User: What chemical problem does this site pose? The target is a thioredoxin-like fold domain-containing protein from Bacillaceae.

Target sequence: MHLLLFTASTCPKCTIVKNFMQQQRIQPEVVSADKNRVLADRFQVFSVPTTILLTDDKTEIARSTGVNPNELLNMFQQFQGGTI

Starting minibinder: SDEDLTNEELIDAQEAMLEMLMALLAQVERSDDDDEEGRDLRRRARRFFEEAEEEFERNSDRLEESQDEARRENRRTMRRIRRALFGS

A model of the two together, with the target as the first chain:
């Protein structure tokens, strides 16, 4: 599975989510939405932070926009559940 | 760019941080102290809180005087979380 975290240069909430992921021992693929508009458009990311969980073949399983701790924790369980 | 945040944006970031910290505290409260995973979670939670507290205070310092009530309320919430997480 892949976990994407879409960010931008001026984004206090992105820092909160990134640091929370580090605390949870989750290492996402961080994507700058303002520098990589192709990926942001492909996944229809209209605001940051946006966290997207993908299968290995890049099919979207889940997403969470903004700071929603319970959605994020559920996505982390799914992301890690391939080892449980 | 990073110094362009309005009072509303600073407060919104603080409230998002508080929401995240409350969720982390709930996770810690569900964990078992006799379990190494639970002890590790608490250590990481305390470290995360200390880093969050530094950012929280920087944002509080940027708030204009007109936001004194919001600043005080959010600081009270931070102190309650600290007491619950550190036991003091």
């Amino acid at each position: 599975m892949h976990l994407l975290l879409f960010t931008a240069s001026t984004c206090p909430k992105c820092t909160i989510v990134k640091n929370f992921m580090q605390q949870q021992r989750i290492q996402p693929e961080v994507v700058s939405a303002d520098k990589n508009r192709v990926l942001a458009d492909r996944f229809q990311v209209f605001s940051v932070p946006t966290t997207i969980l993908l299968t290995d073949d890049k099919t979207e399983i889940a997403r969470s926009t903004g700071v929603n701790p319970n959605e994020l924790l559920n996505m982390f369980q799914q992301f890690q559940g391939g080892t449980i | 760019s990073d110094e362009d945040l309005t009072n509303e944006e600073l407060i919104d970031a603080q409230e998002a941080m508080l929401e995240m910290l409350m969720a982390l505290l709930a996770q810690v409260e569900r964990s078992d102290d006799d379990d190494e995973e639970g002890r590790d979670l608490r250590r990481r939670a305390r470290r995360f809180f200390e880093e969050a507290e530094e950012e929280f205070e920087r944002n509080s310092d940027r708030l204009e005087e007109s936001q004194d009530e919001a600043r005080r309320e959010n600081r009270r919430t931070m102190r309650r979380i600290r007491r619950a997480l550190f036991g003091s």

Model: A binder must cover nonpolar side chains while accommodating the polar ones around them. The target's I16, F20, V67 and P69 offer a greasy surface, bordered by the amides N19, Q23 and Q24 and the charged K13 and R25. The binder meets it mainly with its first two helices. All structures and outcomes here are computed, so experiments might disagree.

User: The binder's L24, in helix 1, rests against the target's Q23. Would L to K at position 24 make a stronger or weaker candidate?

Model: Much weaker, the predictions suggest. No reliable bound arrangement emerges, perhaps because this spot tolerates a charge poorly.

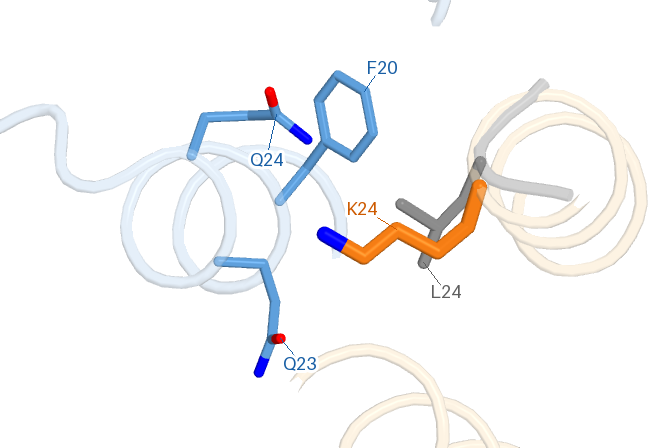
L to K at position 24 near the target's F20, Q23 and Q24, with the old side chain gray, the new orange and target residues blue. Throughout, dashed lines are the polar contacts of just the one model drawn; the text follows the consensus of the predictions, so the two can differ.

User: How do E to K at position 19 and F to W at position 48 together alter the interaction? The binder's E19 grazes the target's V67 and P69; its F48, in helix 2, lies against N19, F20 and Q23.

Model: The predicted interaction is diminished. K19 settles against P69, and W48 keeps the same partners. The larger ring may fit less well, but this pairing cannot separate the substitutions.

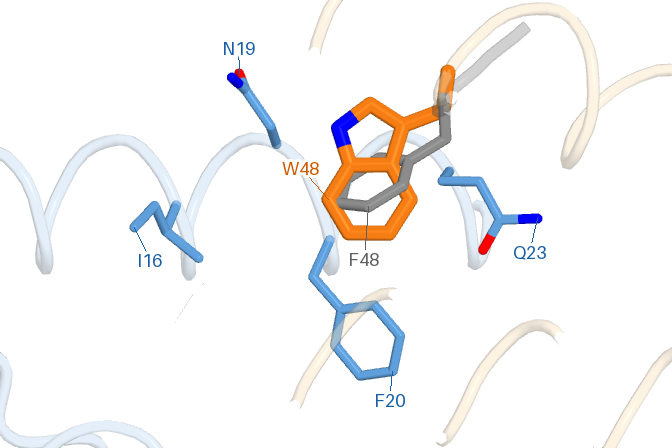
F to W at position 48, beside the target's N19, F20 and Q23.

User: How would binding shift with R to L at position 44 and A to W at position 45? R44 hydrogen-bonds to the target's Q23 backbone and leans on Q23 and R25, despite R25's like charge. A45 brushes Q23.

Model: It is predicted to weaken greatly, leaving no dependable complex. Leucine cannot supply that side-chain hydrogen bond and tryptophan may crowd the interface; either could be responsible.

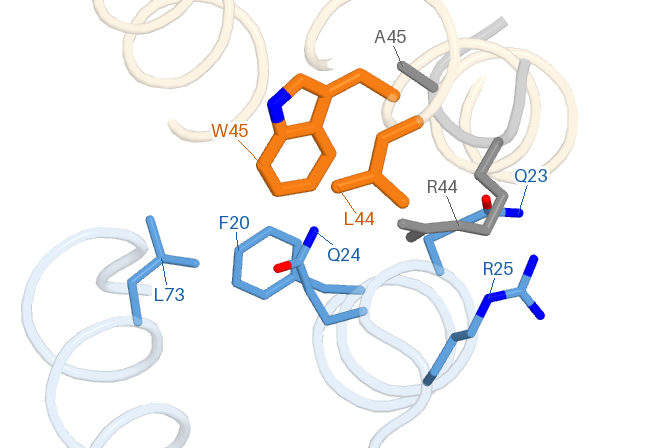
R to L at position 44 and A to W at position 45, near the target's Q23 and R25.

User: A52, in helix 2, has no lasting target contact. Would you expect A to H at position 52 to help?

Model: Yes, it is expected to help, and this variant becomes the running best. H52 meets the target's I16 and N19, hydrogen-bonding to the latter. The binder's M20 also gains V17, and its L24 gains F20. A ring with polar nitrogens plausibly suits this boundary between hydrocarbon and amide.

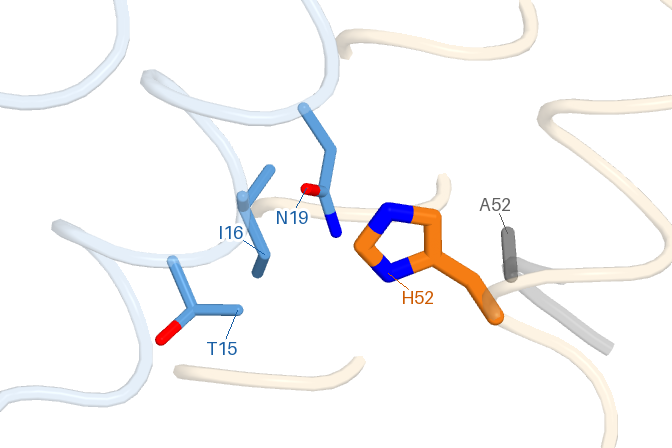
A to H at position 52, with the target's T15, I16 and N19.

User: Does S to A at position 1 with R to N at position 44 give a weaker or stronger partner? S1, at the binder's tip, skims the target's T10, while R44 engages Q23 and R25.

Model: Far weaker, as modelled. A1 has no stable contact, and N44 holds Q23 but not R25. The binder's D40 loses its salt bridge to R25, and H52 loses I16. Arginine's reach may matter, though its role isn't isolated.

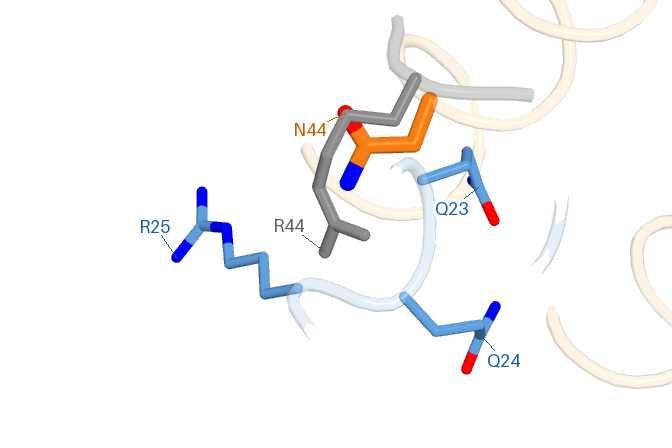
R to N at position 44, near the target's Q23, Q24 and R25.

User: Predict the outcome of E to K at position 19 alone. In the running best, E19 sits against the target's P69.

Model: Complex formation is predicted to be favoured, so K19 is carried forward. It contacts both V67 and P69, a nonpolar patch that probably suits a carboxylate poorly. This points to W48 as the earlier liability, although that variant lacked H52.

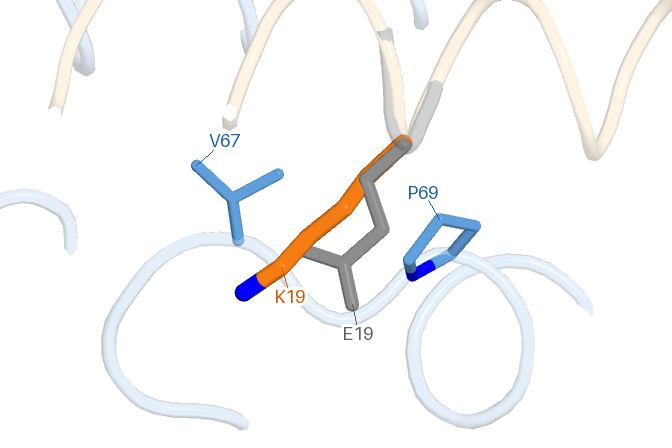
E to K at position 19, beside the target's V67 and P69.

User: Would H to N at position 52 plus E to Q at position 57 make a stronger or weaker candidate? H52 touches the target's I16 and N19; E57 has no regular partner.

Model: Much weaker, by prediction, despite the binder's L5 gaining contact with P12. N52 only grazes N19, and Q57 remains unengaged. Losing the ring's packing and hydrogen bond is the likelier cause, though unproven.

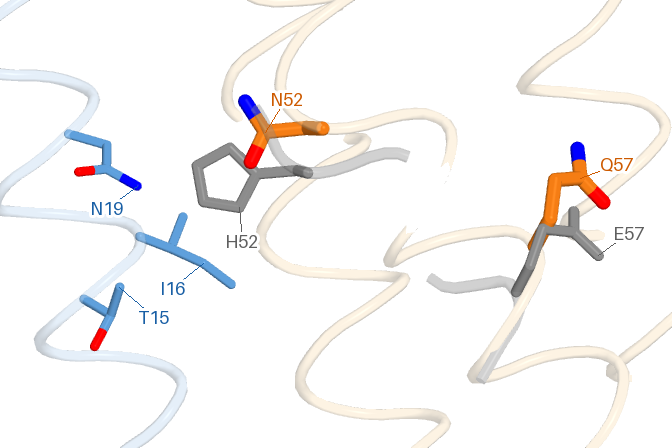
H to N at position 52 and E to Q at position 57, with the target's T15, I16 and N19.

User: Q27, in helix 1, hydrogen-bonds to the target's Q24. How does Q to N at position 27 alter the interaction?

Model: The modelled interaction is diminished. N27 loses the bond and merely brushes L73. One carbon shorter, its amide presumably cannot reach Q24.

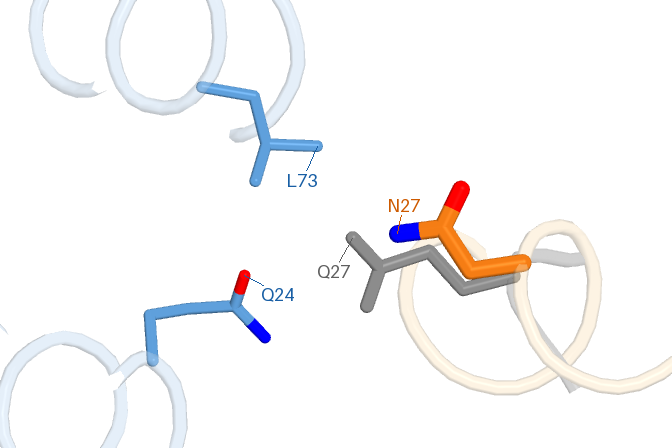
Q to N at position 27, near the target's Q24 and L73.

User: How would binding shift with A to Y at position 45, where alanine hardly meets the target's Q23?

Model: It is expected to weaken sharply. Y45 still only skims Q23. The binder's L5 gains P12 and K19 hydrogen-bonds to V67's backbone, but M17 loses I16, M20 loses V17, and R44 stops packing against Q23. The bulky ring may shift how the helices sit.

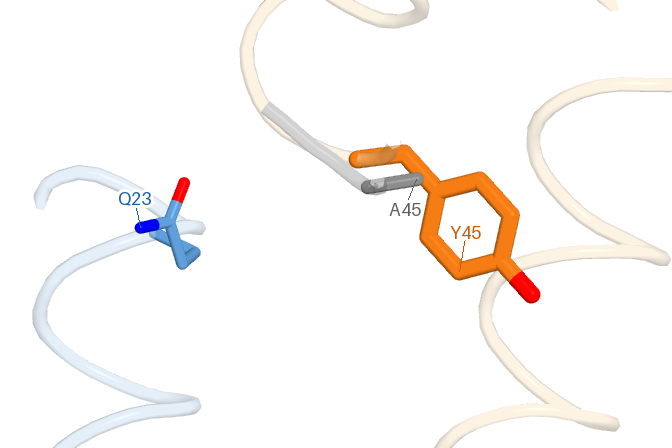
A to Y at position 45, beside the target's Q23.

User: K19 lies along the target's V67 and P69. Would K to V at position 19 help engagement?

Model: No, predicted engagement is about the same, and K19 stays. V19 touches only P69, yet suffices. The earlier gain may therefore owe more to removing glutamate than to adding positive charge.

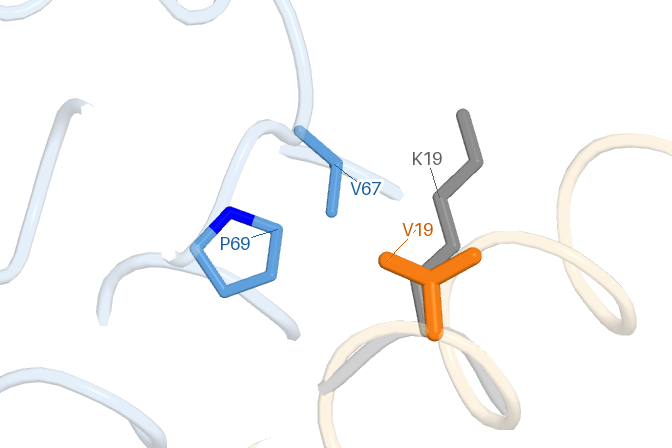
K to V at position 19, with the target's V67 and P69.

User: Does A to W at position 16 with H to Y at position 52 give a weaker or stronger partner? The binder's A16 nestles against the target's K13 and V67, and H52 against I16 and N19.

Model: Far weaker, the predictions indicate, with no trustworthy placement on the target. Tryptophan may overfill alanine's snug space, but tyrosine could also contribute.

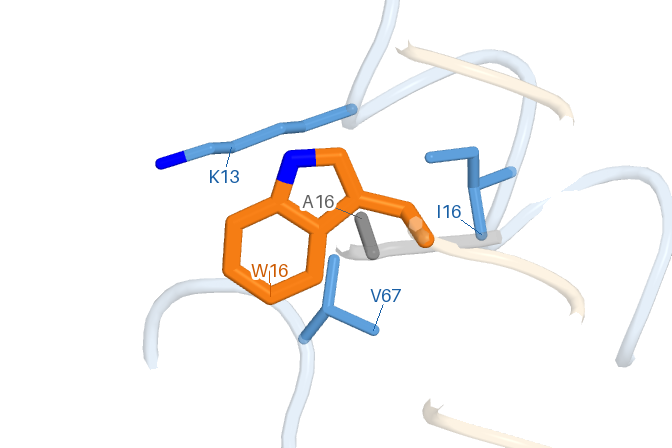
A to W at position 16, near the target's K13, I16 and V67.

User: Predict the outcome of M to K at position 20. This helix 1 methionine touches the target's I16, V17, F20, V67 and P69.

Model: Complex formation is predicted to be strongly disfavoured, and the docking becomes uncertain. Lysine is similarly long and flexible, but burying its charge among nonpolar residues is probably costly.

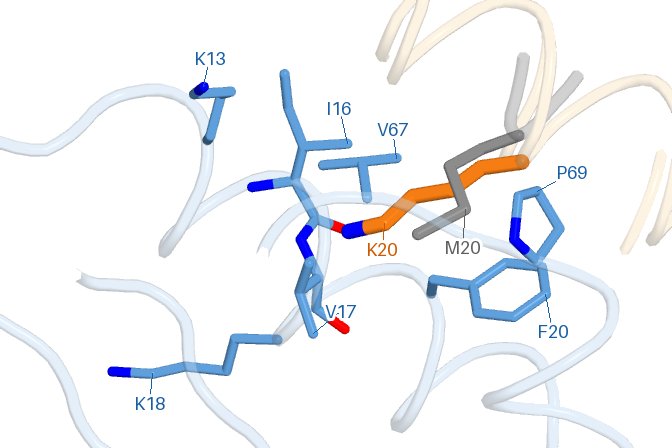
M to K at position 20, laid onto the earlier design's pose, among the target's I16, V17, F20, V67 and P69.

User: L24 now rests on the target's F20 and Q23. Would L to E at position 24 make a stronger or weaker candidate?

Model: Much weaker, as computed. E24 keeps F20 but loses Q23, and the binder's H52 slips off I16. Both charges fare badly here, suggesting a need for a nonpolar side chain.

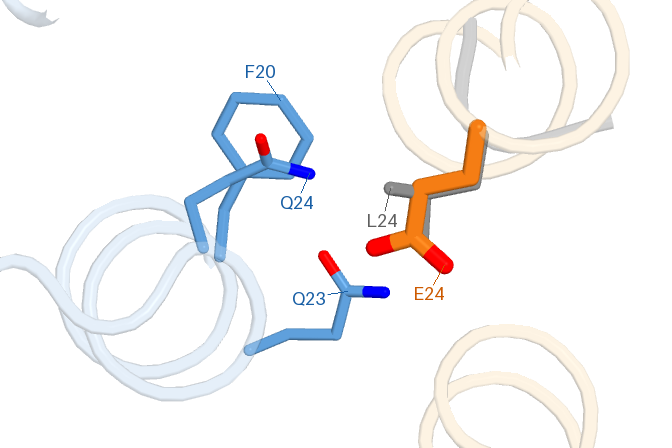
L to E at position 24, with the target's F20, Q23 and Q24.

User: How does Q to E at position 27, replacing the amide bonded to the target's Q24, alter the interaction?

Model: The predicted interaction is greatly diminished. The hydrogen bond survives, so contacts don't explain this. Partly shielding a carboxylate from water is one possible cost.

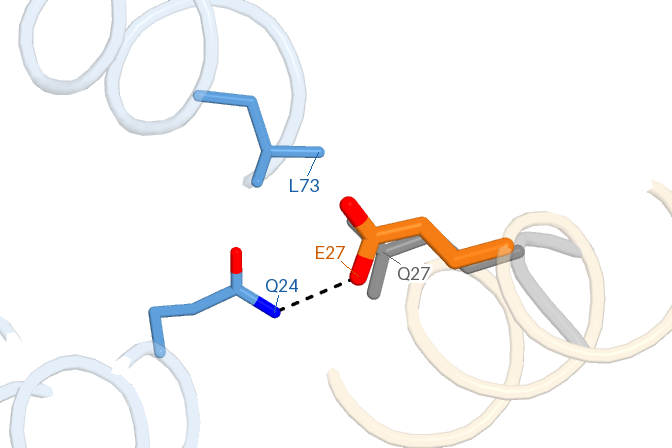
Q to E at position 27, beside the target's Q24 and L73.

User: How would binding shift with M to W at position 20 and A to M at position 23? M20 fills the target's nonpolar patch, and A23 abuts P69.

Model: It is predicted to weaken drastically, with no convincing complex. Both replacements are hydrophobic but larger, so crowding from either or both seems likely.

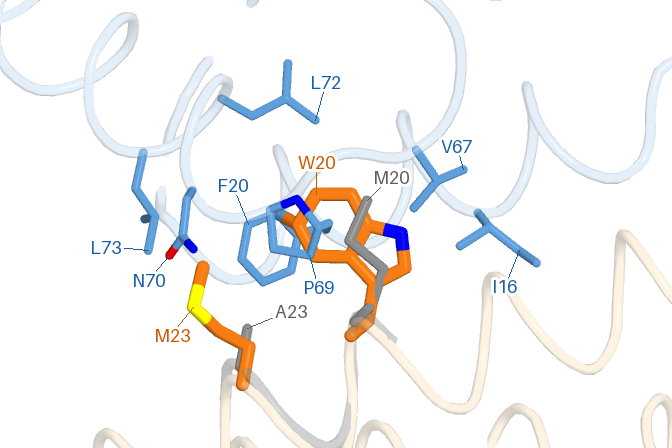
M to W at position 20 and A to M at position 23, near the target's F20, V67 and P69.

User: Would A to V at position 13 with E to Q at position 51 help? A13, in helix 1, grazes the target's P12 and I16; E51, in helix 2, grazes N19.

Model: Yes, the pair is expected to help and joins the running best. V13 packs against P12, Q51 against N19, and H52 additionally reaches T15. Valine may fill a small gap while a neutral amide suits N19, but neither earns the credit alone.

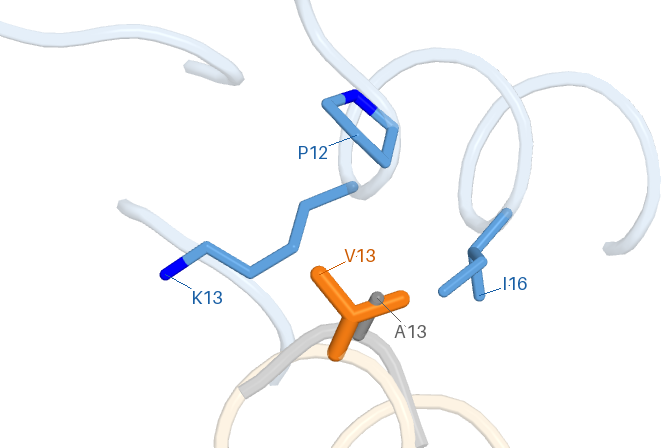
A to V at position 13, with the target's P12, K13 and I16.

User: Does H to N at position 52 with A to V at position 84 give a weaker or stronger partner? H52 contacts the target's T15, I16 and N19; A84, in helix 3, has no steady partner.

Model: Weaker, in the prediction. N52 just brushes I16 and N19, and V84 stays unengaged. The binder's Q51 loses N19, though K19 gains a hydrogen bond to V67's backbone. A second setback involving N52 strengthens the case for histidine.

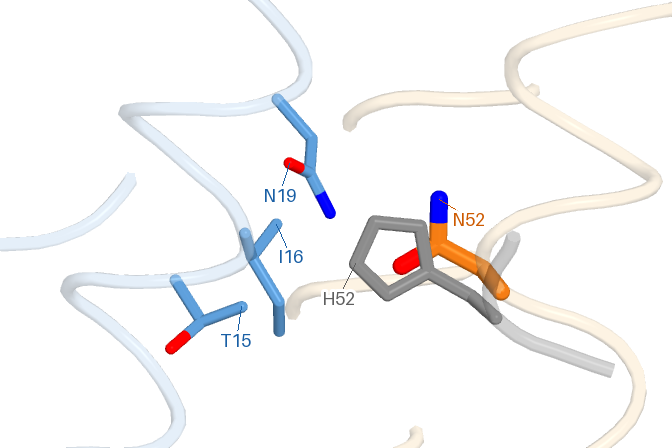
H to N at position 52, near the target's T15, I16 and N19.

User: D40, in helix 2, forms a salt bridge with the target's R25. Predict the outcome of D to N at position 40.

Model: Complex formation is predicted to be essentially unaffected, and D40 stays. N40 makes no lasting contact, so the bridge appears dispensable, perhaps because water competes for it.

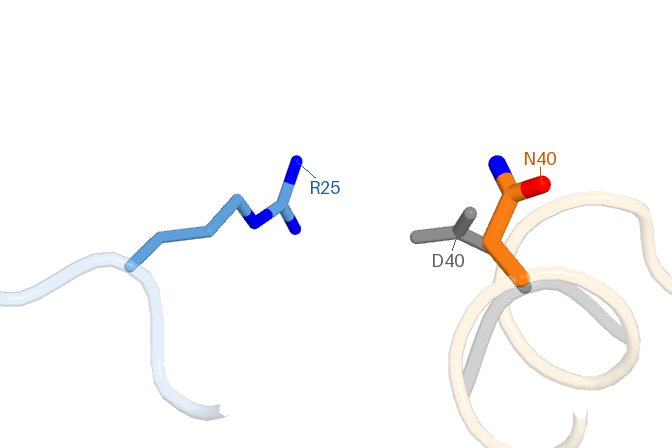
D to N at position 40, beside the target's R25.

User: Which design is best overall?

Model: The one carrying V13, K19, Q51 and H52. Its modelled interface is confident, and it is predicted to bind far better than the starting design.

Final sequence: SDEDLTNEELIDVQEAMLKMLMALLAQVERSDDDDEEGRDLRRRARRFFEQHEEEFERNSDRLEESQDEARRENRRTMRRIRRALFGS

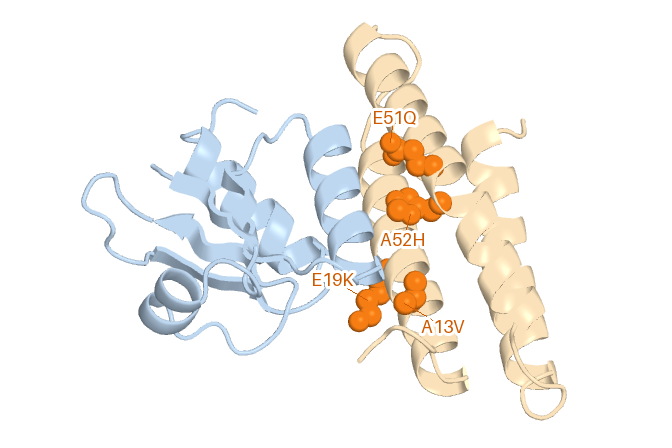
The final complex, with the target pale blue, the binder pale orange and side chains differing from the start as orange spheres.

User: What does this target want from a binder?

Model: The predictions favour a closely fitted nonpolar centre: the binder's M20 on the target's greasy patch, with L24 and probably F48 against F20. Around it they favour neutral Q27 reaching Q24, H52 bridging I16 and N19, and probably R44 along Q23 and R25. V13 and Q51 help as a pair. Position 19 accepts lysine or valine, while D40's salt bridge seems optional.

They disfavour charge at positions 20 and 24, glutamate at 19 and 27, a shorter amide at 27, and bulk at 45. Small residues also look safer at 16 and 23, though that evidence comes only from paired substitutions.